Interviewer: The target is a putative Se/S carrier protein-like domain-containing protein from Bombilactobacillus mellifer, possibly just one domain of it: MGNDFGLVVFDSTHAAIQTQTLFEQAQLKNRMLTTPGNLSAGCGLSIYFDLADLAQITRLLQQQQVTYRALYQVHKDGLHSQYQLIKNEVRG

The starting binder is a nanobody, numbered sequentially rather than by an antibody scheme: QVQLVESGGGLVQPRGSLRLSCAASGFIDEFYFMSWYRQAPGKEREMVSTIIIRINITNYSDSVKGRFTISRDNAKNTVYLHMNSLKPEDTAVYYCNAYSERGDPWGQGTQVTVSS

This is the structural model for those sequences.
Amino acid sequence: MGNDFGLVVFDSTHAAIQTQTLFEQAQLKNRMLTTPGNLSAGCGLSIYFDLADLAQITRLLQQQQVTYRALYQVHKDGLHSQYQLIKNEVRG
Amino acid sequence: QVQLVESGGGLVQPRGSLRLSCAASGFIDEFYFMSWYRQAPGKEREMVSTIIIRINITNYSDSVKGRFTISRDNAKNTVYLHMNSLKPEDTAVYYCNAYSERGDPWGQGTQVTVSS
Repeated sequence: MGNDFGLVVFDSTHAAIQTQTLFEQAQLKNRMLTTPGNLSAGCGLSIYFDLADLAQITRLLQQQQVTYRALYQVHKDGLHSQYQLIKNEVRG
Repeated sequence: QVQLVESGGGLVQPRGSLRLSCAASGFIDEFYFMSWYRQAPGKEREMVSTIIIRINITNYSDSVKGRFTISRDNAKNTVYLHMNSLKPEDTAVYYCNAYSERGDPWGQGTQVTVSS
């Protein structure tokens, strides 16, 4: 049961697409999603990731200098989702 | 940069238990998350467990789920890996790692050997 997962939120459609490509190349579980409204982001795109991959995901994004808005832990409880901030990222 | 020092490794029999410690030279509350990794001879380093510091959420690889527990002691600026039901395939050098705004330091590693 994957009721807990990670979400990377983007301000840029380019960064979101770049990230999905990187995750696919690294064979990391991912899915492009519409950013939940309460997380507010410029482009409205986010990518799901497995929290077990958190360290690998963050290192990959750092190494490739990908700009993203934030990383969240998400807990899904039926119809309701709870979001907890892991990190705000500010590009350089 | 904050330094991490692992300890507590050793030789242990199968089905035994061991506790690893990762002591930080600074406050662990400054980290986004801390992880344990391991590397067996001839294998790539793999993630074992992660703790997200601010929200105290833990994660485990499938190979250790149900047997290992990550925890922390903020007063000692230390993260632990409690290993139970140890198997020969758990034999590896165990490393701790942290991710923060100031870098992502690694410890030097501590050897765990599960024999017989």

Where is the site?

Designer: It spans the target's loop residues Leu51 and Ala52, a helical stretch from Leu54 to Gln62, and strand residues Leu71, Gln73 and Gln84 to Lys87. The starting nanobody has no reliable placement on the target. All structures and effects on binding here are computed from a model's assessment of the interface, not measured.

Interviewer: What does the binder's Tyr32 to Leu do, in CDR1?

Designer: The predicted effect is negative. Leucine keeps some hydrophobic bulk without the ring or hydroxyl, but neither version docks convincingly, so contacts cannot explain the result.

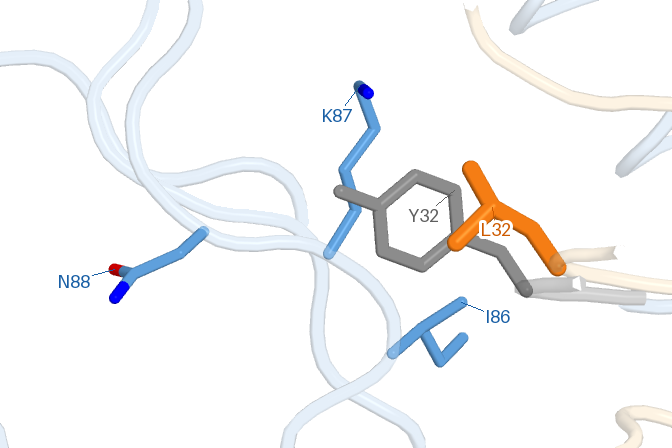
Tyr32 to Leu near target Ile86, Lys87 and Asn88, with the old side chain gray, the new one orange and target residues blue. Only one of the repeated predictions is pictured each time, with dashes for its possible hydrogen bonds; the discussion ignores those that don't recur across predictions.

Interviewer: And next door, Phe33 to Ile?

Designer: It is predicted to bind worse than the start. A flat ring becomes a smaller, branched side chain, and the placement stays uncertain.

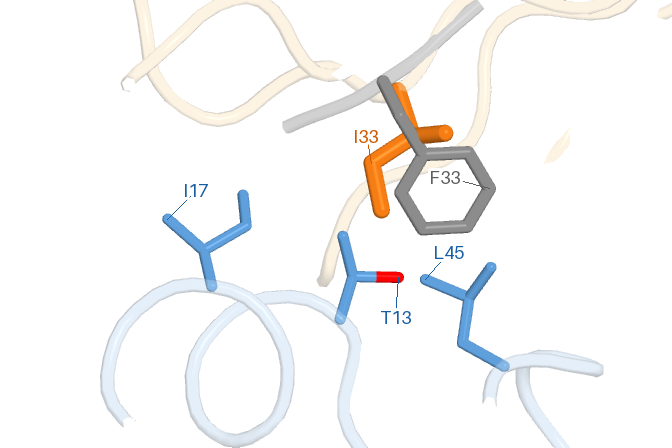
Phe33 to Ile near target Thr13, Ile17 and Leu45, with the old binder overlaid on the new pose.

Interviewer: What about Tyr99 to Thr, in the binder's CDR3?

Designer: The modelled interaction gets weaker. Threonine retains a hydroxyl on a much shorter side chain, with no dependable contacts to compare.

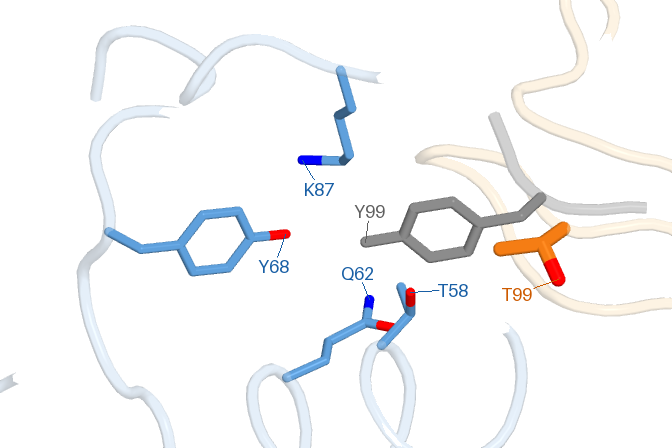
Tyr99 to Thr near target Thr58, Gln62, Tyr68 and Lys87.

Interviewer: How does Asn59 to Asp fare, in the binder's CDR2?

Designer: Its predicted effect is negative. The swap adds a negative charge at nearly the same size, and the pose remains unresolved.

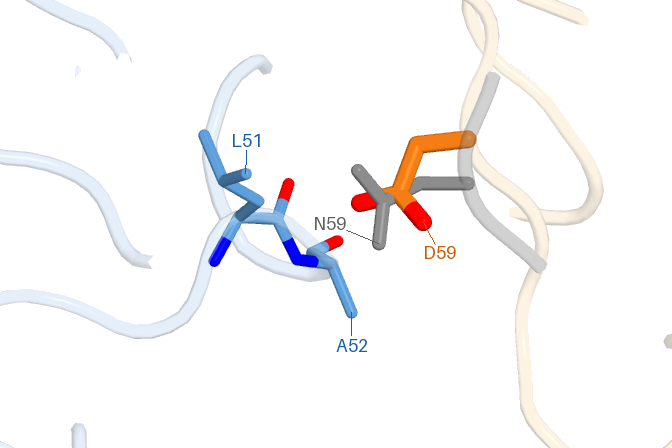
Asn59 to Asp near target Leu51 and Ala52.

Interviewer: Back in CDR1, Phe33 to Arg?

Designer: That variant is predicted to bind worse. A flexible, positive side chain replaces the hydrophobic ring, without giving the nanobody a definite site.

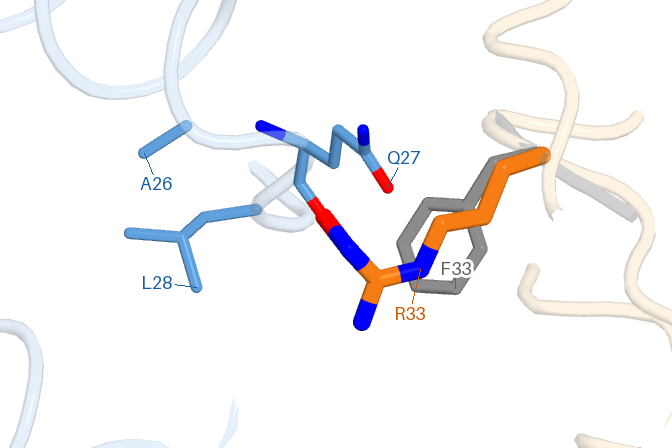
Phe33 to Arg near target Ala26, Gln27 and Leu28, with the old binder overlaid on the new pose.

Interviewer: What happens with Asn97 to Gln, in CDR3?

Designer: The modelled interaction weakens. The same amide now reaches one carbon farther, but the docking is too uncertain to say why that matters.

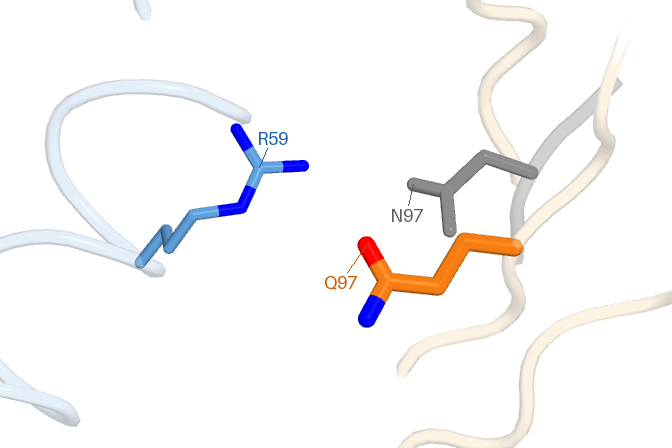
Asn97 to Gln near target Arg59.

Interviewer: And Tyr99 to Phe?

Designer: The predicted effect is negative. Only the hydroxyl goes, though without a trustworthy pose I can't point to a lost hydrogen bond.

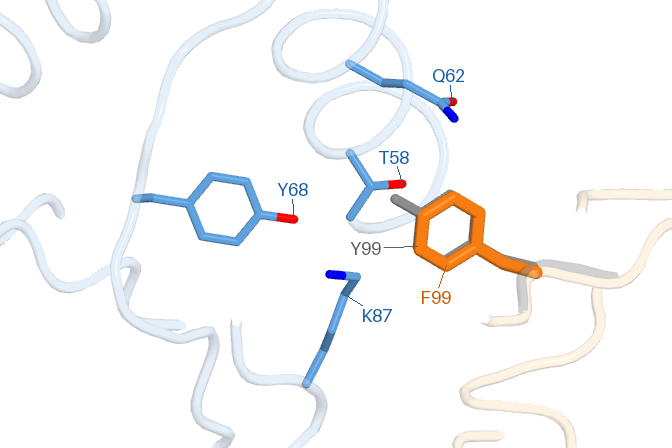
Tyr99 to Phe near target Thr58, Gln62, Tyr68 and Lys87.

Interviewer: This round pairs Tyr99 to Thr with Asp104 to Gly, both in CDR3. What follows?

Designer: Together they are predicted to bind worse than the start, with placement still unclear. Glycine removes a charge and adds flexibility, but the threonine already loses by itself, so glycine's share is unknown.

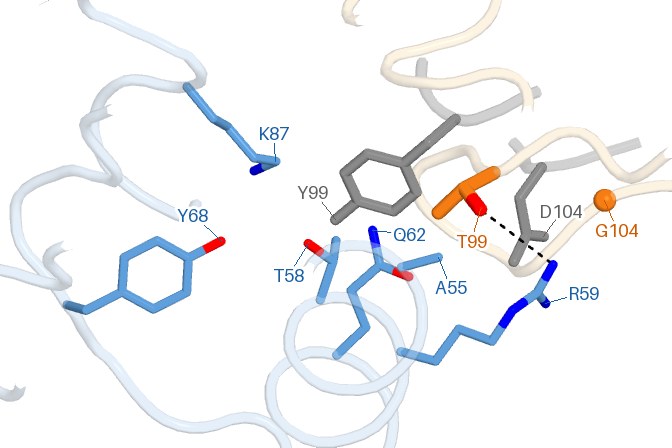
Tyr99 to Thr and Asp104 to Gly near target Ala55, Thr58, Arg59, Gln62, Tyr68 and Lys87.

Interviewer: What about Tyr32 to Lys?

Designer: The modelled interaction gets weaker. Trading the ring for a positive charge yields no credible interface.

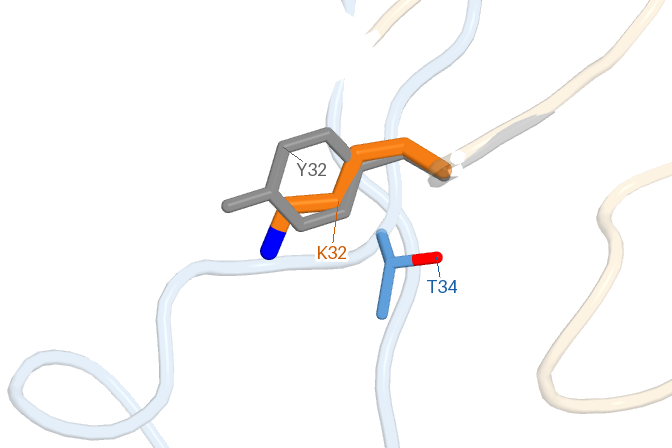
Tyr32 to Lys near target Thr34, with the old binder overlaid on the new pose.

Interviewer: And Tyr32 to Gly?

Designer: Here the predicted effect is negative. The side chain disappears and the backbone gains freedom, while the binding position stays undetermined.

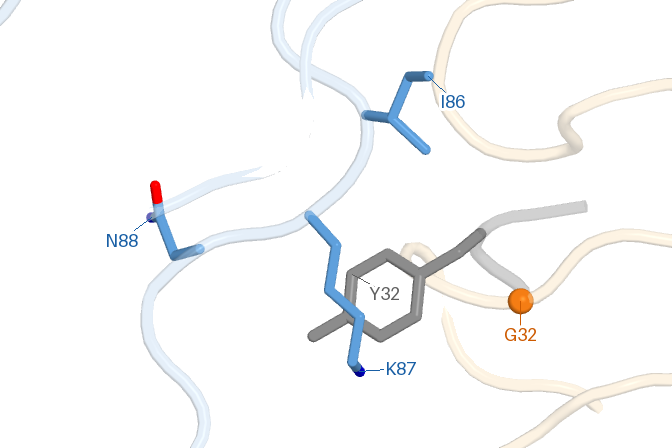
Tyr32 to Gly near target Ile86, Lys87 and Asn88.

Interviewer: How about Tyr99 to Trp?

Designer: It is predicted to bind worse, again without a settled pose. Tyrosine outranks threonine, phenylalanine and tryptophan here, which may mean both its size and hydroxyl matter.

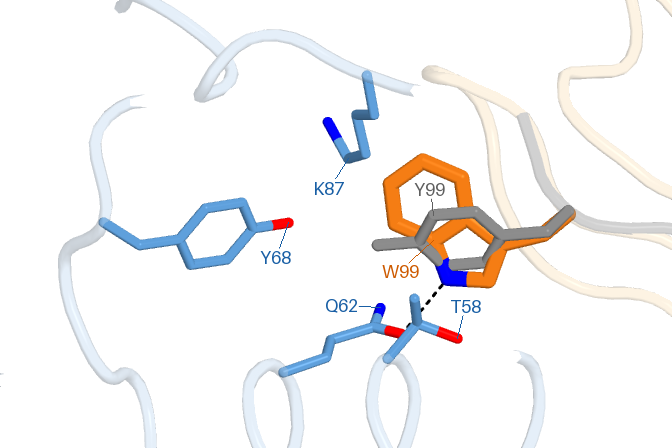
Tyr99 to Trp near target Thr58, Gln62, Tyr68 and Lys87.

Interviewer: What does Tyr32 to Gln do together with Asp104 to Thr?

Designer: The pair weakens the modelled interaction. Both new side chains are polar and neutral, but their effects can't be separated and their contacts are unreliable.

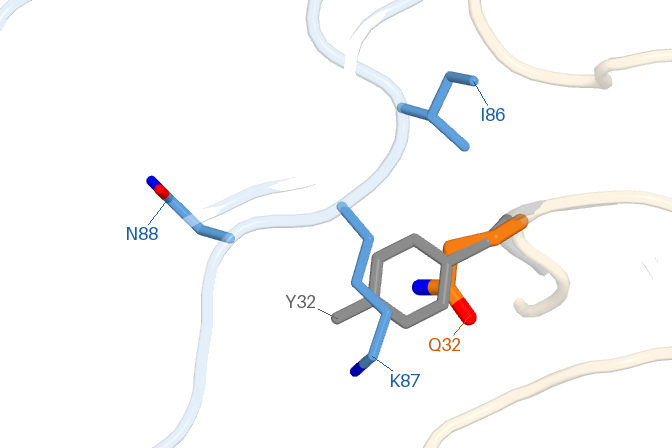
Tyr32 to Gln near target Ile86, Lys87 and Asn88.

Interviewer: And Phe33 to Ser?

Designer: The predicted effect is negative, so the start is still the running best. A small hydroxyl replaces the ring, and no convincing pose emerges.

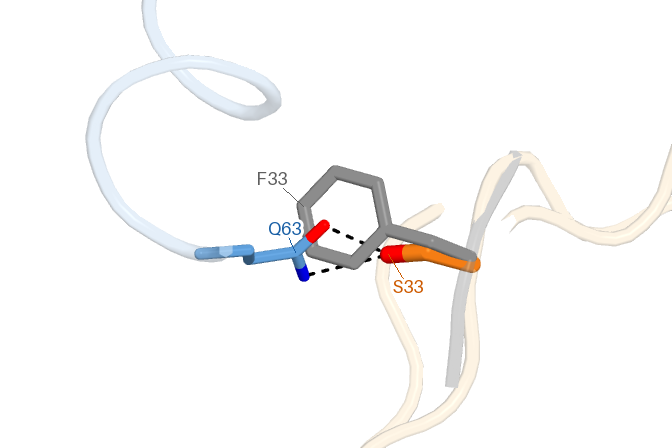
Phe33 to Ser near target Gln63, with the old binder overlaid on the new pose.

Interviewer: What about Phe33 to Trp?

Designer: It is predicted to bind better and becomes the running best. Where phenylalanine gives no reliable placement, Trp33 nestles against the target's Leu54, Ala55 and Thr58 on the helix, and Leu71 and Ile86 on the strands. That patch is largely hydrophobic. The broad double ring probably spans it in a way that phenylalanine, isoleucine, arginine and serine cannot.

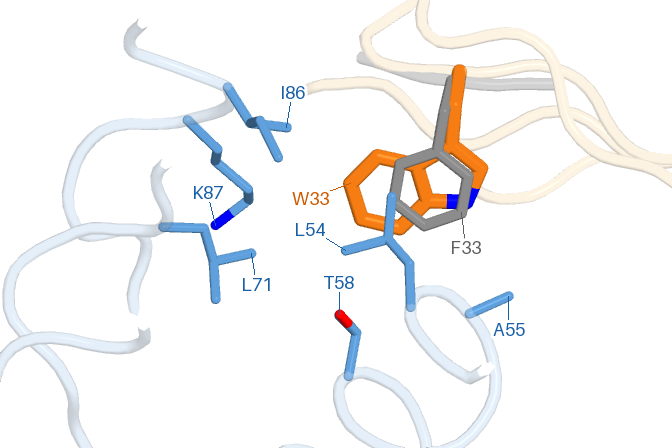
Phe33 to Trp near target Leu54, Ala55, Thr58, Leu71, Ile86 and Lys87.

Interviewer: With Trp33 in place, what do Arg54 to Asn in CDR2 and Glu101 to Asp in CDR3 do?

Designer: The modelled interaction gets much stronger, and both swaps carry forward. The binder's Arg54 only grazes the target's Leu85, whereas Asn54 hydrogen-bonds to the backbone of Leu85 and Ile86. A short amide can both donate and accept hydrogen bonds, which suits exposed backbone on a strand.

The binder's residue 101 keeps its charge and trades a glancing contact with target Val90 for one with Lys87. The binder's Ile57 also comes to rest against target Gln73. The backbone bonds are a plausible source of the gain, but neither swap is tried alone, so the credit belongs to the pair.

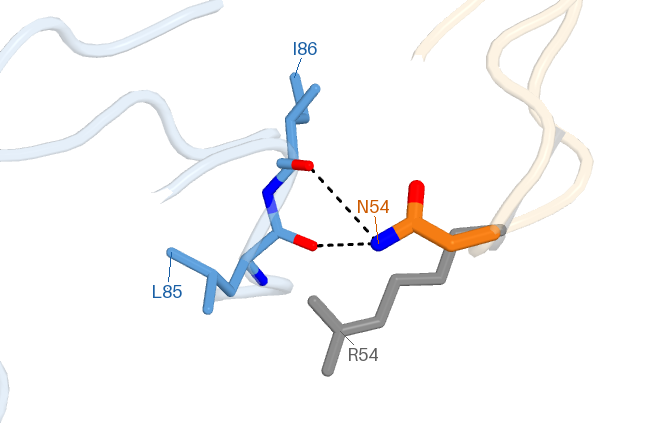
Arg54 to Asn near target Leu85 and Ile86.

Interviewer: From that design, Trp33 to Leu?

Designer: It is predicted to bind far worse, so tryptophan stays. The packing across the target's Leu54, Ala55, Thr58, Leu71 and Ile86 gives way to an uncertain pose. Leucine is hydrophobic too, so I infer that this patch needs a large, flat surface as well.

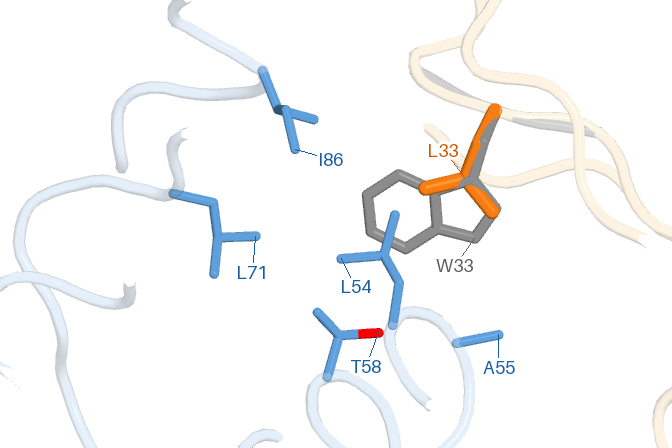
Trp33 to Leu near target Leu54, Ala55, Thr58, Leu71 and Ile86, with the variant overlaid on the earlier design's pose.

Interviewer: What happens with Asp104 to Gln?

Designer: The predicted effect is strongly negative, and the swap is dropped. The binder's Asp104 forms a salt bridge with target Arg59, while neutral glutamine hydrogen-bonds to target Gln62 instead. Other contacts go too: the binder's Trp33 leaves target Ala55, its Asn54 loses the backbone bond to Ile86, and its Asn97 loses a hydrogen bond to Arg59. That suggests the charge pair helps position the whole binder.

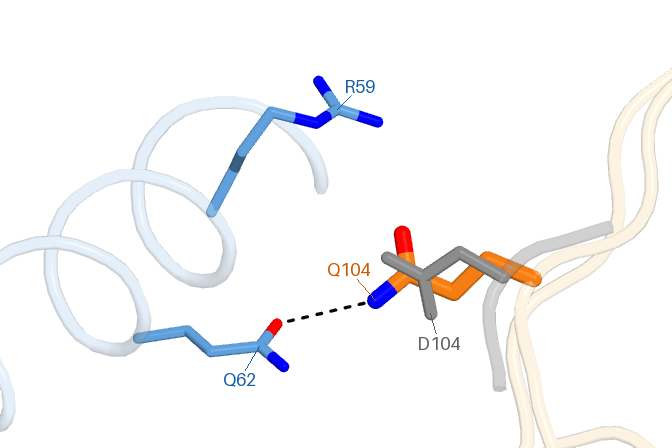
Asp104 to Gln near target Arg59 and Gln62.

Interviewer: And the binder's Asn59 to Thr?

Designer: The modelled interaction gets stronger, making this the running best. Asn59 lies against the target's Leu51, and Thr59 touches both Leu51 and Ala52. Its methyl group probably suits these nonpolar loop residues better than an amide does. Aspartate's earlier loss fits that reading, although it comes from a design with no clear pose.

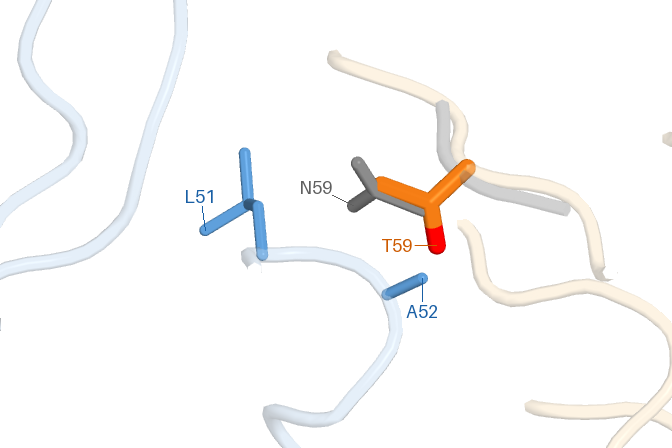
Asn59 to Thr near target Leu51 and Ala52.

Interviewer: Which design comes out best overall?

Designer: The one combining Phe33 to Trp, Arg54 to Asn, Glu101 to Asp and Asn59 to Thr. It has a confidently modelled interface and is predicted to bind far better than the start.

Its sequence is: QVQLVESGGGLVQPRGSLRLSCAASGFIDEFYWMSWYRQAPGKEREMVSTIIININITTYSDSVKGRFTISRDNAKNTVYLHMNSLKPEDTAVYYCNAYSDRGDPWGQGTQVTVSS

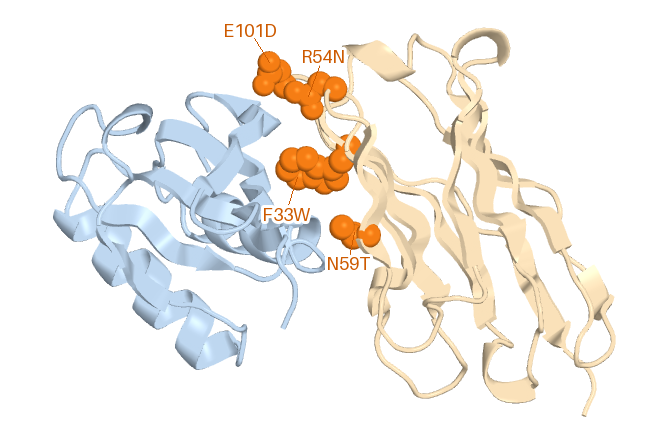
The whole final complex, with the target pale blue, the binder pale orange and side chains that differ from the start as orange spheres.

Interviewer: So what does this target want from a binder?

Designer: The predictions favor a large aromatic at binder position 33, covering the hydrophobic patch between helix and strands, and a short amide at 54 for the backbone of target Leu85 and Ile86. Nonpolar packing surrounds these: binder Thr59 meets target Leu51 and Ala52, framework Met47 meets Ala52, Ile52 meets Leu54 and Ile86, and Ile55 and Ile57 meet Gln73, with Ile55 also reaching Gln84.

They also favor partners for the target's positive charges. Target Lys87 lies against the binder's Tyr32 and Tyr99 and, in the final model, forms a salt bridge with Asp101. Target Arg59 hydrogen-bonds to the binder's Asn97 and framework Tyr37. Aspartate is favored at binder position 104, although its salt bridge to Arg59 is not among the final model's contacts.

Above all, the predictions argue against shrinking the binder's Trp33 or neutralizing its Asp104. Replacing its Tyr32, Asn97 or Tyr99 is disfavored too, on weaker evidence from uncertain poses.